A binder for this cupin domain-containing protein from Halobacteria faces a chemically mixed site. Charged side chains and histidines sit among prolines, glycines and small hydrophobic residues, many of them in loops. The binder has to satisfy the polar groups while fitting closely against a surface where backbone is often all there is to hold.

The target sequence is: MSYHVVDIDSIAPHPDHESDRRTLQGVLDLEHVGVSLYTAAPGEQVPQRYHYHDTQEELFYVIAGRMSVETPDGEYHVGENELFLAEPGAPHRAFNADDAAEPLRVLAIGAPVVADGHAYPDDDR

The starting design, a helical minibinder of 82 residues, is: LSLYEQNRQIMIDELRLMFRGVRRYIEKSDSPDKQKWLATLQDFKDFFEANKKTMTLKELIDLSHAVKDWLEADVGLYFEPP

The two are predicted to dock like this:
């Protein structure tokens, strides 16, 4: 089939994730991109950890609320209709702040689909 | 599908993605531990394939944690799909 329309709200949230994560990968057998919709309550993480990837580019588009991102260069704030890109090798921790007034809704995209992530700071292994 | 079965299928799909992606990562490694890591990954995968149809949601989550803990401790890899 060549074309798809997917209602992301019809996808069940991941049963083992802190924030509400709905992953397109299981519904559409995408080869090149990973796509997840996160809804994070105040204080919740978007991805679970401070991390980086060897080759994967990660893009975060804020649908609603304001996303905080901790990095070695400082903290970024990303508002509605703004994008945050983490280049390969760039450590980041995306979250909704404890004192946020509203939930954060963010579309996260990772390409290519690879298992090349590392916790930051690294263990020396 | 019931919510429970939907959740079981989500964990099955994530484990499949994890096994495939991690195998590809390890196959590209120059580590002297490469073959040991591949053998351990295969043991996890064989257990999963033999048991996935009868595993409870909790058992699938526990397996996911066991694989992720092994990856972080021994391989230095943090798995979280985008």
């Amino acid at each position: 089939m060549s074309y798809h329309v997917v209602d992301i709200d019809s996808i069940a949230p991941h049963p083992d994730h802190e924030s509400d994560r709905r992953t397109l990968q299981g519904v559409l057998d995408l080869e090149h991109v990973g796509v997840s919709l996160y809804t994070a309550a105040p204080g919740e993480q978007v991805p679970q950890r401070y991390h980086y990837h060897d080759t994967q580019e990660e893009l975060f588009y804020v649908i609603a609320g304001r996303m905080s991102v901790e990095t070695p260069d400082g903290e970024y704030h990303v508002g509605e209709n703004e994008l945050f890109l983490a280049e390969p090798g760039a450590p980041h921790r995306a979250f909704n702040a404890d004192d946020a007034a509203e939930p954060l809704r963010v579309l996260a995209i990772g390409a290519p689909v690879v298992a090349d992530g590392h916790a930051y700071p690294d263990d020396d292994r | 599908l019931s919510l429970y079965e939907q959740n079981r299928q989500i964990m099955i799909d994530e484990l499949r993605l994890m096994f495939r992606g991690v195998r590809r990562y390890i196959e590209k490694s120059d580590s002297p531990d490469k073959q040991k890591w591949l053998a351990t990954l295969q043991d996890f995968k064989d257990f999963f394939e033999a048991n996935k149809k009868t595993m409870t949601l909790k058992e699938l989550i526990d397996l996911s944690h066991a694989v992720k803990d092994w990856l972080e401790a021994d391989v230095g890899l943090y798995f979280e799909p985008p």

Every structure and binding outcome here is computed, and none has been measured. Each trial makes substitutions in the binder and compares the result with the incumbent, the best design so far. Residues belong to the binder unless marked as the target's.

## Trial 1: E72Q+Y78W

Glu72, in helix 3, forms a salt bridge with target Arg49. Tyr78, in the C-terminal tail, lies against target Arg49, His51, His118 and Ala119, and pairs backbones with target Gly117. The variant is predicted to bind on par with the starting design, which stays. Gln72 loses the bridge and only grazes target Ala119, while Trp78 keeps the tyrosine's contacts, suggesting room for a larger ring.

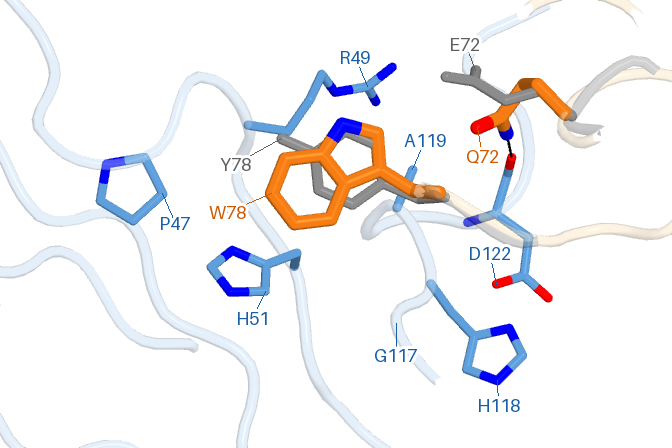
Y78W and E72Q near target Arg49, His51 and His118, with old side chains in gray, new ones in orange and target residues in blue. The close-ups each come from a single predicted structure, whose polar contacts are dashed; the text goes by what most predictions agree on, which may be fewer bonds.

## Trial 2: N7Q

Asn7, in helix 1, rests against target Pro15. The predicted outcome for target engagement is an improvement, and N7Q is carried forward. Gln7 keeps the proline contact and adds a hydrogen bond to the backbone of target Pro13, probably because its extra methylene brings the amide within reach. Gln6 now meets target Ala12, and Leu57 and Ile61 meet target Pro15, although Glu14 and Glu80 lose their salt bridges to target Arg21.

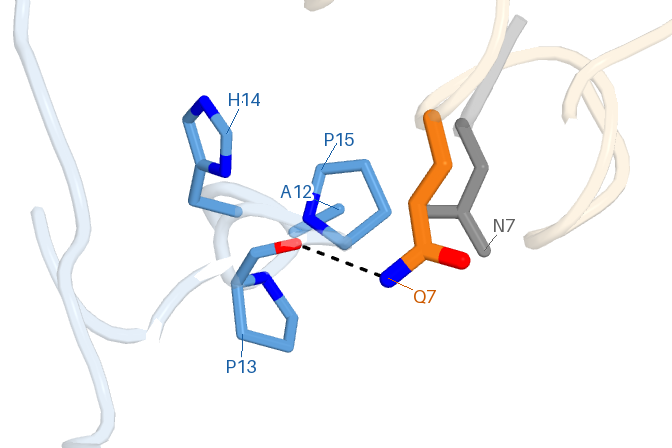
N7Q beside target Ala12, Pro13, His14 and Pro15.

## Trial 3: Q6M+H65N

Gln6, in helix 1, touches target Ala12, while His65, in helix 3, sits against target Asp16 and hydrogen-bonds to it. In the model, this pair leaves complex formation about as favorable as before, so the incumbent stays. Met6 still touches the alanine, and Asn65 keeps the hydrogen bond with less packing. The bridges to target Arg21 return, but Ile10 leaves target Pro15, so gains and losses may cancel.

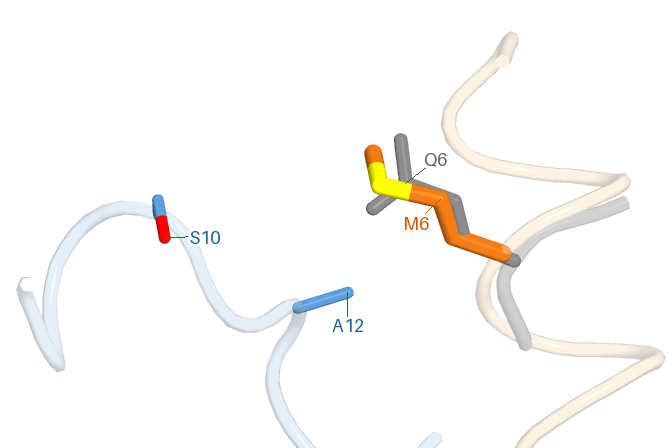
Q6M next to target Ser10 and Ala12.

## Trial 4: Q7E+L57Y

Gln7 hydrogen-bonds to the backbone of target Pro13, and both it and Leu57, in helix 3, contact target Pro15. On predicted binding, the advantage goes to the incumbent. Glu7 and Tyr57 still reach the proline, but the hydrogen bond is gone. A carboxylate cannot donate to a backbone carbonyl as an amide can, which plausibly explains the loss, though the bulkier tyrosine may share the blame.

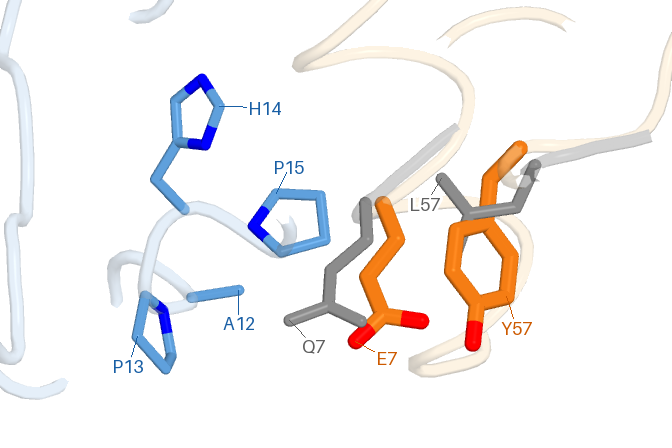
Q7E and L57Y around the target stretch from Ala12 to Pro15.

## Trial 5: G21L+P82V

Gly21, in helix 1, only brushes target Ala115. The terminal Pro82 touches target Gly34 and hydrogen-bonds through its backbone to target Arg21 and Ser36. Modelled binding improves, and both substitutions join the incumbent.

Leu21 covers target Val113, Val114 and Ala115, a hydrophobic patch that glycine has no side chain to reach. Val82 keeps the proline's contacts, adds a backbone hydrogen bond to target Tyr38, and nestles against target Ala108, Ile109 and Gly110. Glu14 also regains its bridge to target Arg21. Better nonpolar packing is the likely reason, but the credit cannot be divided between the substitutions.

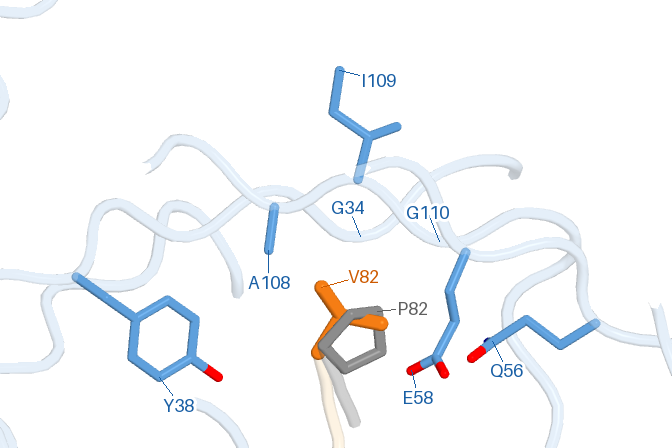
P82V among target Gly34, Tyr38, Ala108, Ile109 and Gly110.

## Trial 6: L21I+P81W

Leu21 covers target Val113 to Ala115, and the backbone of Pro81, in the tail, hydrogen-bonds to target Arg21. This variant is expected to bind more weakly than the incumbent and is dropped. Ile21 covers the same patch, whereas Trp81 leans on the arginine without the hydrogen bond. Losing that bond and the proline's stiffness may unsettle the tail, although neither substitution is tested alone.

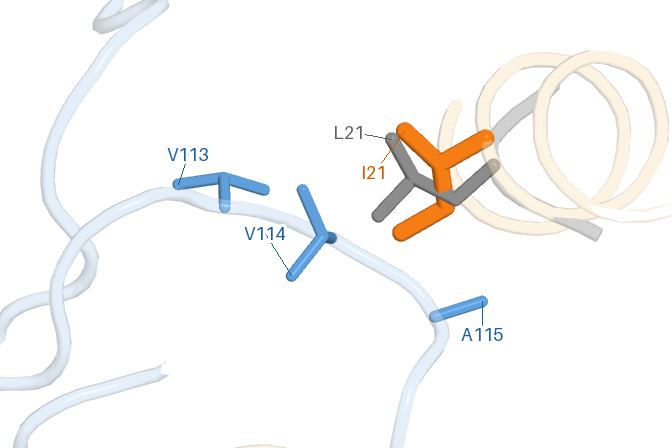
L21I against target Val113, Val114 and Ala115.

## Trial 7: D13R+V82H

Asp13, in helix 1, skims target Gly26, and Val82 sits among the target's strands, its backbone bonded to target Arg21, Ser36 and Tyr38. The computed outcome is essentially no change, so neither substitution is kept. Arg13 hydrogen-bonds to the backbone of target Gly26. His82 bonds to target Tyr38 and Glu58 through its side chain and to target Thr23 through its backbone. These polar contacts may merely make up for the valine's lost ones.

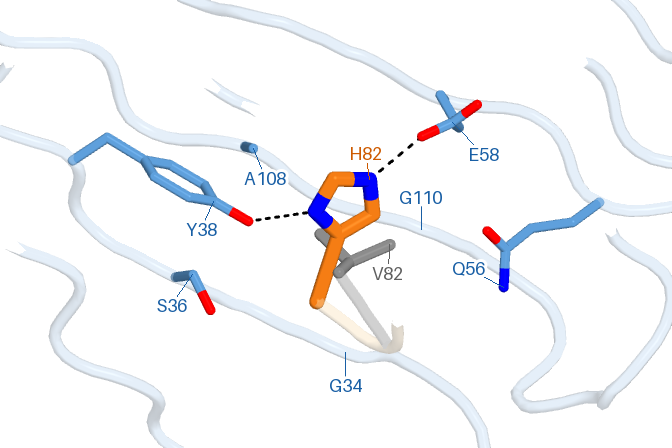
V82H among target Ser36, Tyr38, Glu58 and Ala108.

## Trial 8: G76Q

Gly76, in the loop after helix 3, makes a backbone hydrogen bond to target His118. The model suggests that G76Q leaves complex formation unaffected, and the incumbent holds. Gln76 makes the same bond and no new contact, as might be expected where the backbone does the work.

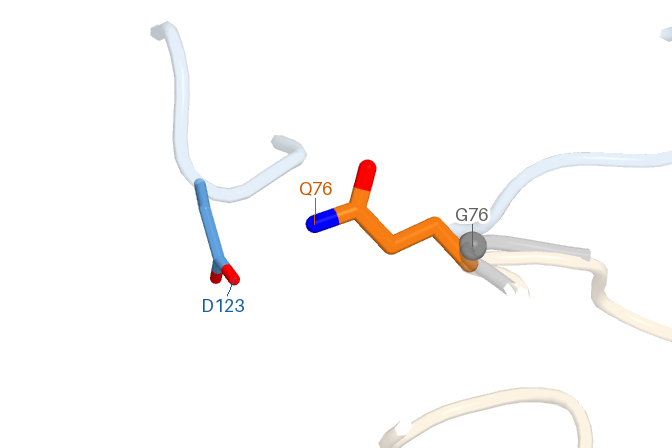
G76Q with target Asp123 nearby.

## Trial 9: Q6R

Gln6 lies against target Ala12. Predicted binding comes out as a tie, leaving the incumbent in place. Arg6 keeps that contact and adds a hydrogen bond to the backbone of target Ser10. At the edge of the interface, such a bond may be worth little more than the bonds to water it replaces.

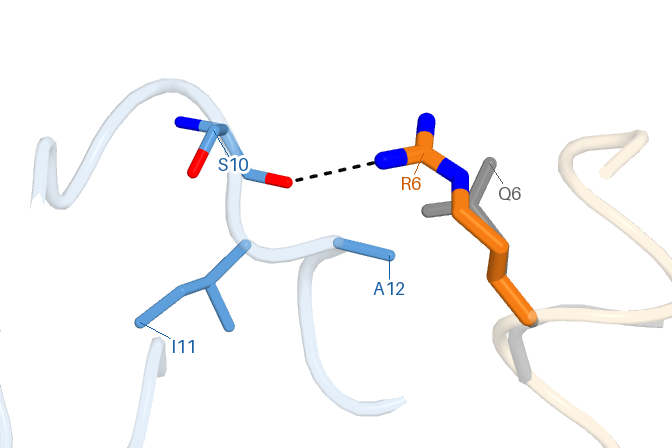
Q6R alongside target Ser10, Ile11 and Ala12.

## Trial 10: M11W+L77V

Met11, in helix 1, contacts target His14 and Pro15, and Leu77, in the tail, contacts target Ala115 and Asp116. Predicted binding suffers badly, and the pair is discarded. Trp11 extends to target Asp16, but Gln7 loses its hydrogen bond and Ile10 parts from target His14 and Pro15. The shorter Val77 only grazes target Ala115 and Gly117. The large ring may wedge helix 1 away while the valine loosens the tail, and either could account for the drop.

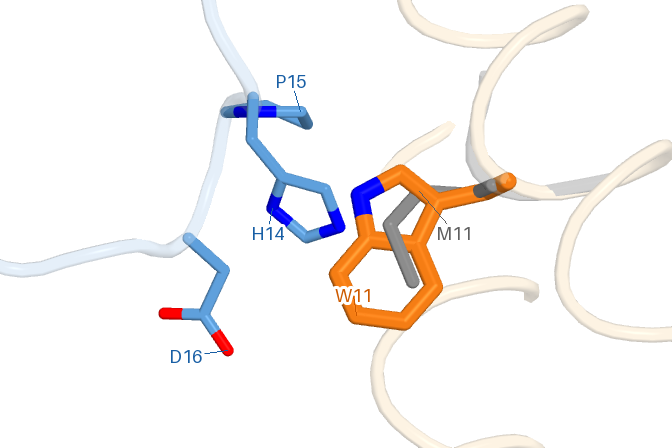
M11W by target His14, Pro15 and Asp16.

## Trial 11: L1M+A73E

Neither Leu1, at the N-terminus, nor Ala73, in helix 3, has a lasting contact with the target. The variant should, by prediction, bind about as well as the incumbent, which stays. Met1 and Glu73 are just as uninvolved, which probably explains the result.

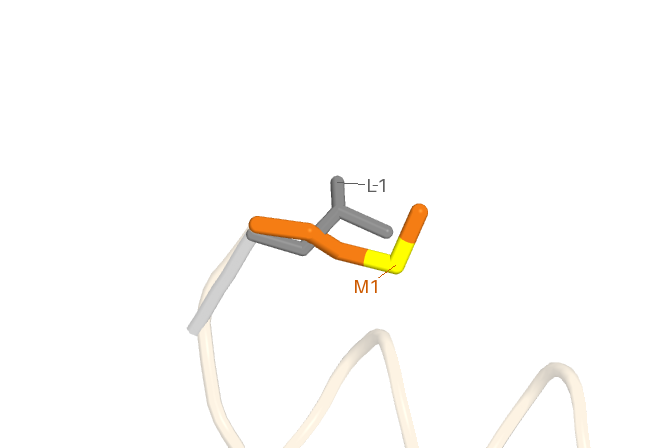
L1M, with no target residue close enough to draw.

## Trial 12: L21V+G76Q

Leu21 lies over target Val113 to Ala115, and Gly76 bonds to target His118. Modelled engagement shows no real change, and the incumbent is retained. Val21 reaches the same patch and Gln76 keeps the backbone bond, though Phe79 slips off target Ala115. Since G76Q is neutral alone, the patch seems to accept a smaller, beta-branched side chain, which points toward Trp81 as the trouble in trial 6.

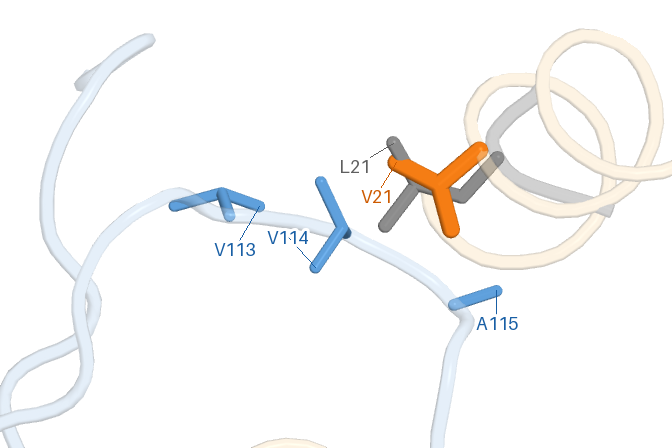
L21V over target Val113, Val114 and Ala115.

## Trial 13: E72M+Y78F

Glu72 bridges to target Arg49, while Tyr78 lies against target Arg49, His51 and His118. The pair is predicted to leave complex formation much as it is and is not adopted. Met72 trades the bridge for contact with target Ala119. Phe78 keeps the tyrosine's contacts, including the backbone pairing with target Gly117. As in trial 1, both the bridge and the hydroxyl appear dispensable.

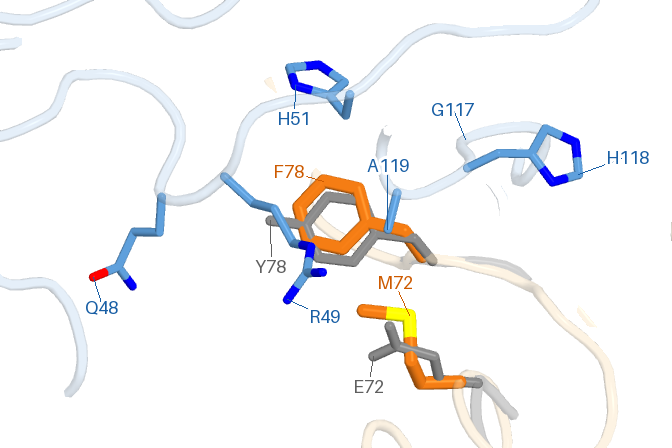
Y78F and E72M near target Arg49, His51, His118 and Ala119.

## Trial 14: M11I+N51Y

Met11 touches target His14 and Pro15, while Asn51, in helix 2, has no steady partner on the target. Computed binding is a draw, so the incumbent stands. Ile11 keeps only the proline contact, Glu14 no longer rests against target His14, and Tyr51 makes no lasting contact. A compact aliphatic residue apparently fits at position 11.

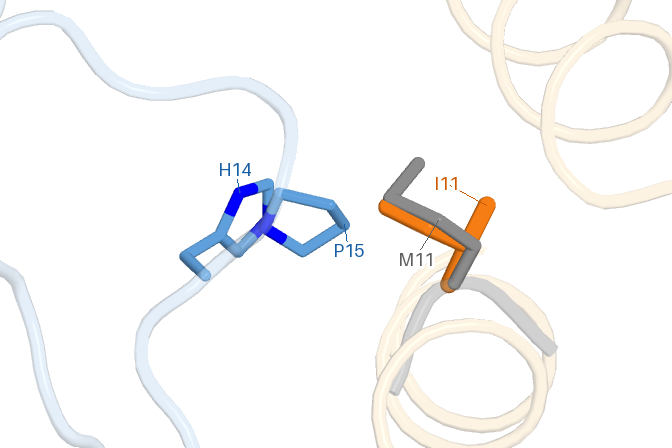
M11I facing target His14 and Pro15.

## Trial 15: D13F

Asp13 makes only glancing contact with target Gly26. Binding is predicted to be unaffected, and the substitution is left behind. Phe13 lies across target Gln25 and Gly26, but Leu17 loses target Gln25 and Ile10 loses target Pro15. The ring seems to exchange one set of contacts for another.

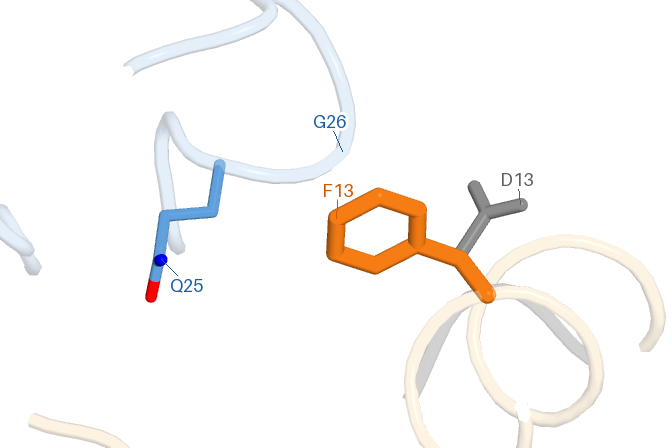
D13F beside target Gln25 and Gly26.

## Trial 16: M11F+L57I

Met11 and Leu57 both touch target Pro15, and Met11 also meets target His14. The variant is expected to bind more weakly, so the incumbent remains. Ile57 keeps the proline contact and Phe11 extends to target Asp16, but Ile10 loses target His14 and Pro15, and Gln6 loses target Ala12. The echo of Trp11 suggests that an aromatic ring here displaces helix 1, though Ile57 may contribute.

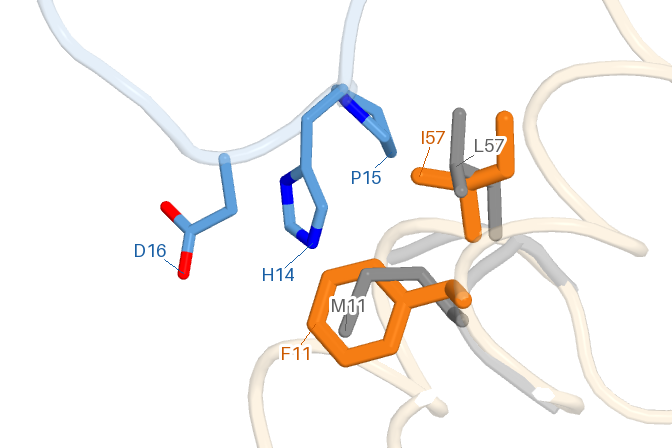
M11F and L57I around target His14, Pro15 and Asp16.

## What this target wants

The best design overall carries N7Q+G21L+P82V. It is predicted to bind far better than the starting design, and its modelled interface is a confident one.

Its sequence is: LSLYEQQRQIMIDELRLMFRLVRRYIEKSDSPDKQKWLATLQDFKDFFEANKKTMTLKELIDLSHAVKDWLEADVGLYFEPV

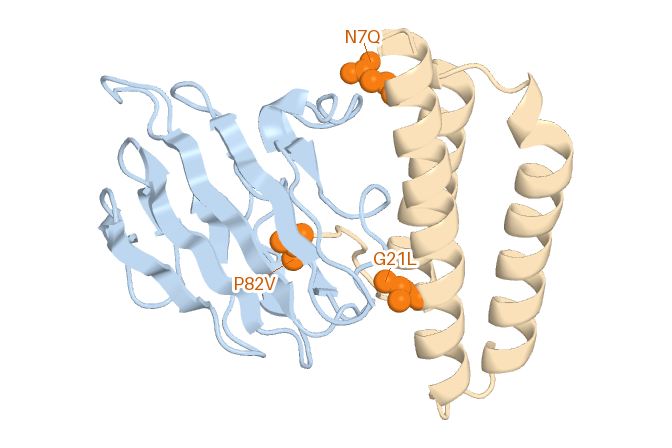
The final complex, with the target in pale blue, the binder in pale orange and the side chains that differ from the start as orange spheres.

Around the target loop from Ala12 to Asp16, the predictions favor a close fit from Ile10, Met11, Leu57 and Ile61, with hydrogen bonds from Glu14 and His65. Position 7 does best with a donor long enough to reach the backbone of target Pro13. Glutamine there is the only gain traced to a single substitution.

They also favor a branched aliphatic side chain at position 21, leucine or valine, over target Val113 to Ala115. The tail carries the other main part of the interface, with Leu77, an aromatic ring at 78, and backbone hydrogen bonds from Gly76, Tyr78, Pro81 and Val82. Valine suits the terminal position, though histidine seems tolerated. Added contacts at positions 6 and 13 bring no predicted gain, and the salt bridge at 72 looks optional.

The predictions argue against aromatic bulk at position 11, a carboxylate at 7, tryptophan in place of Pro81, a shorter side chain at 77, and replacing Leu57. Each warning comes from paired substitutions, so the individual blame is inferred.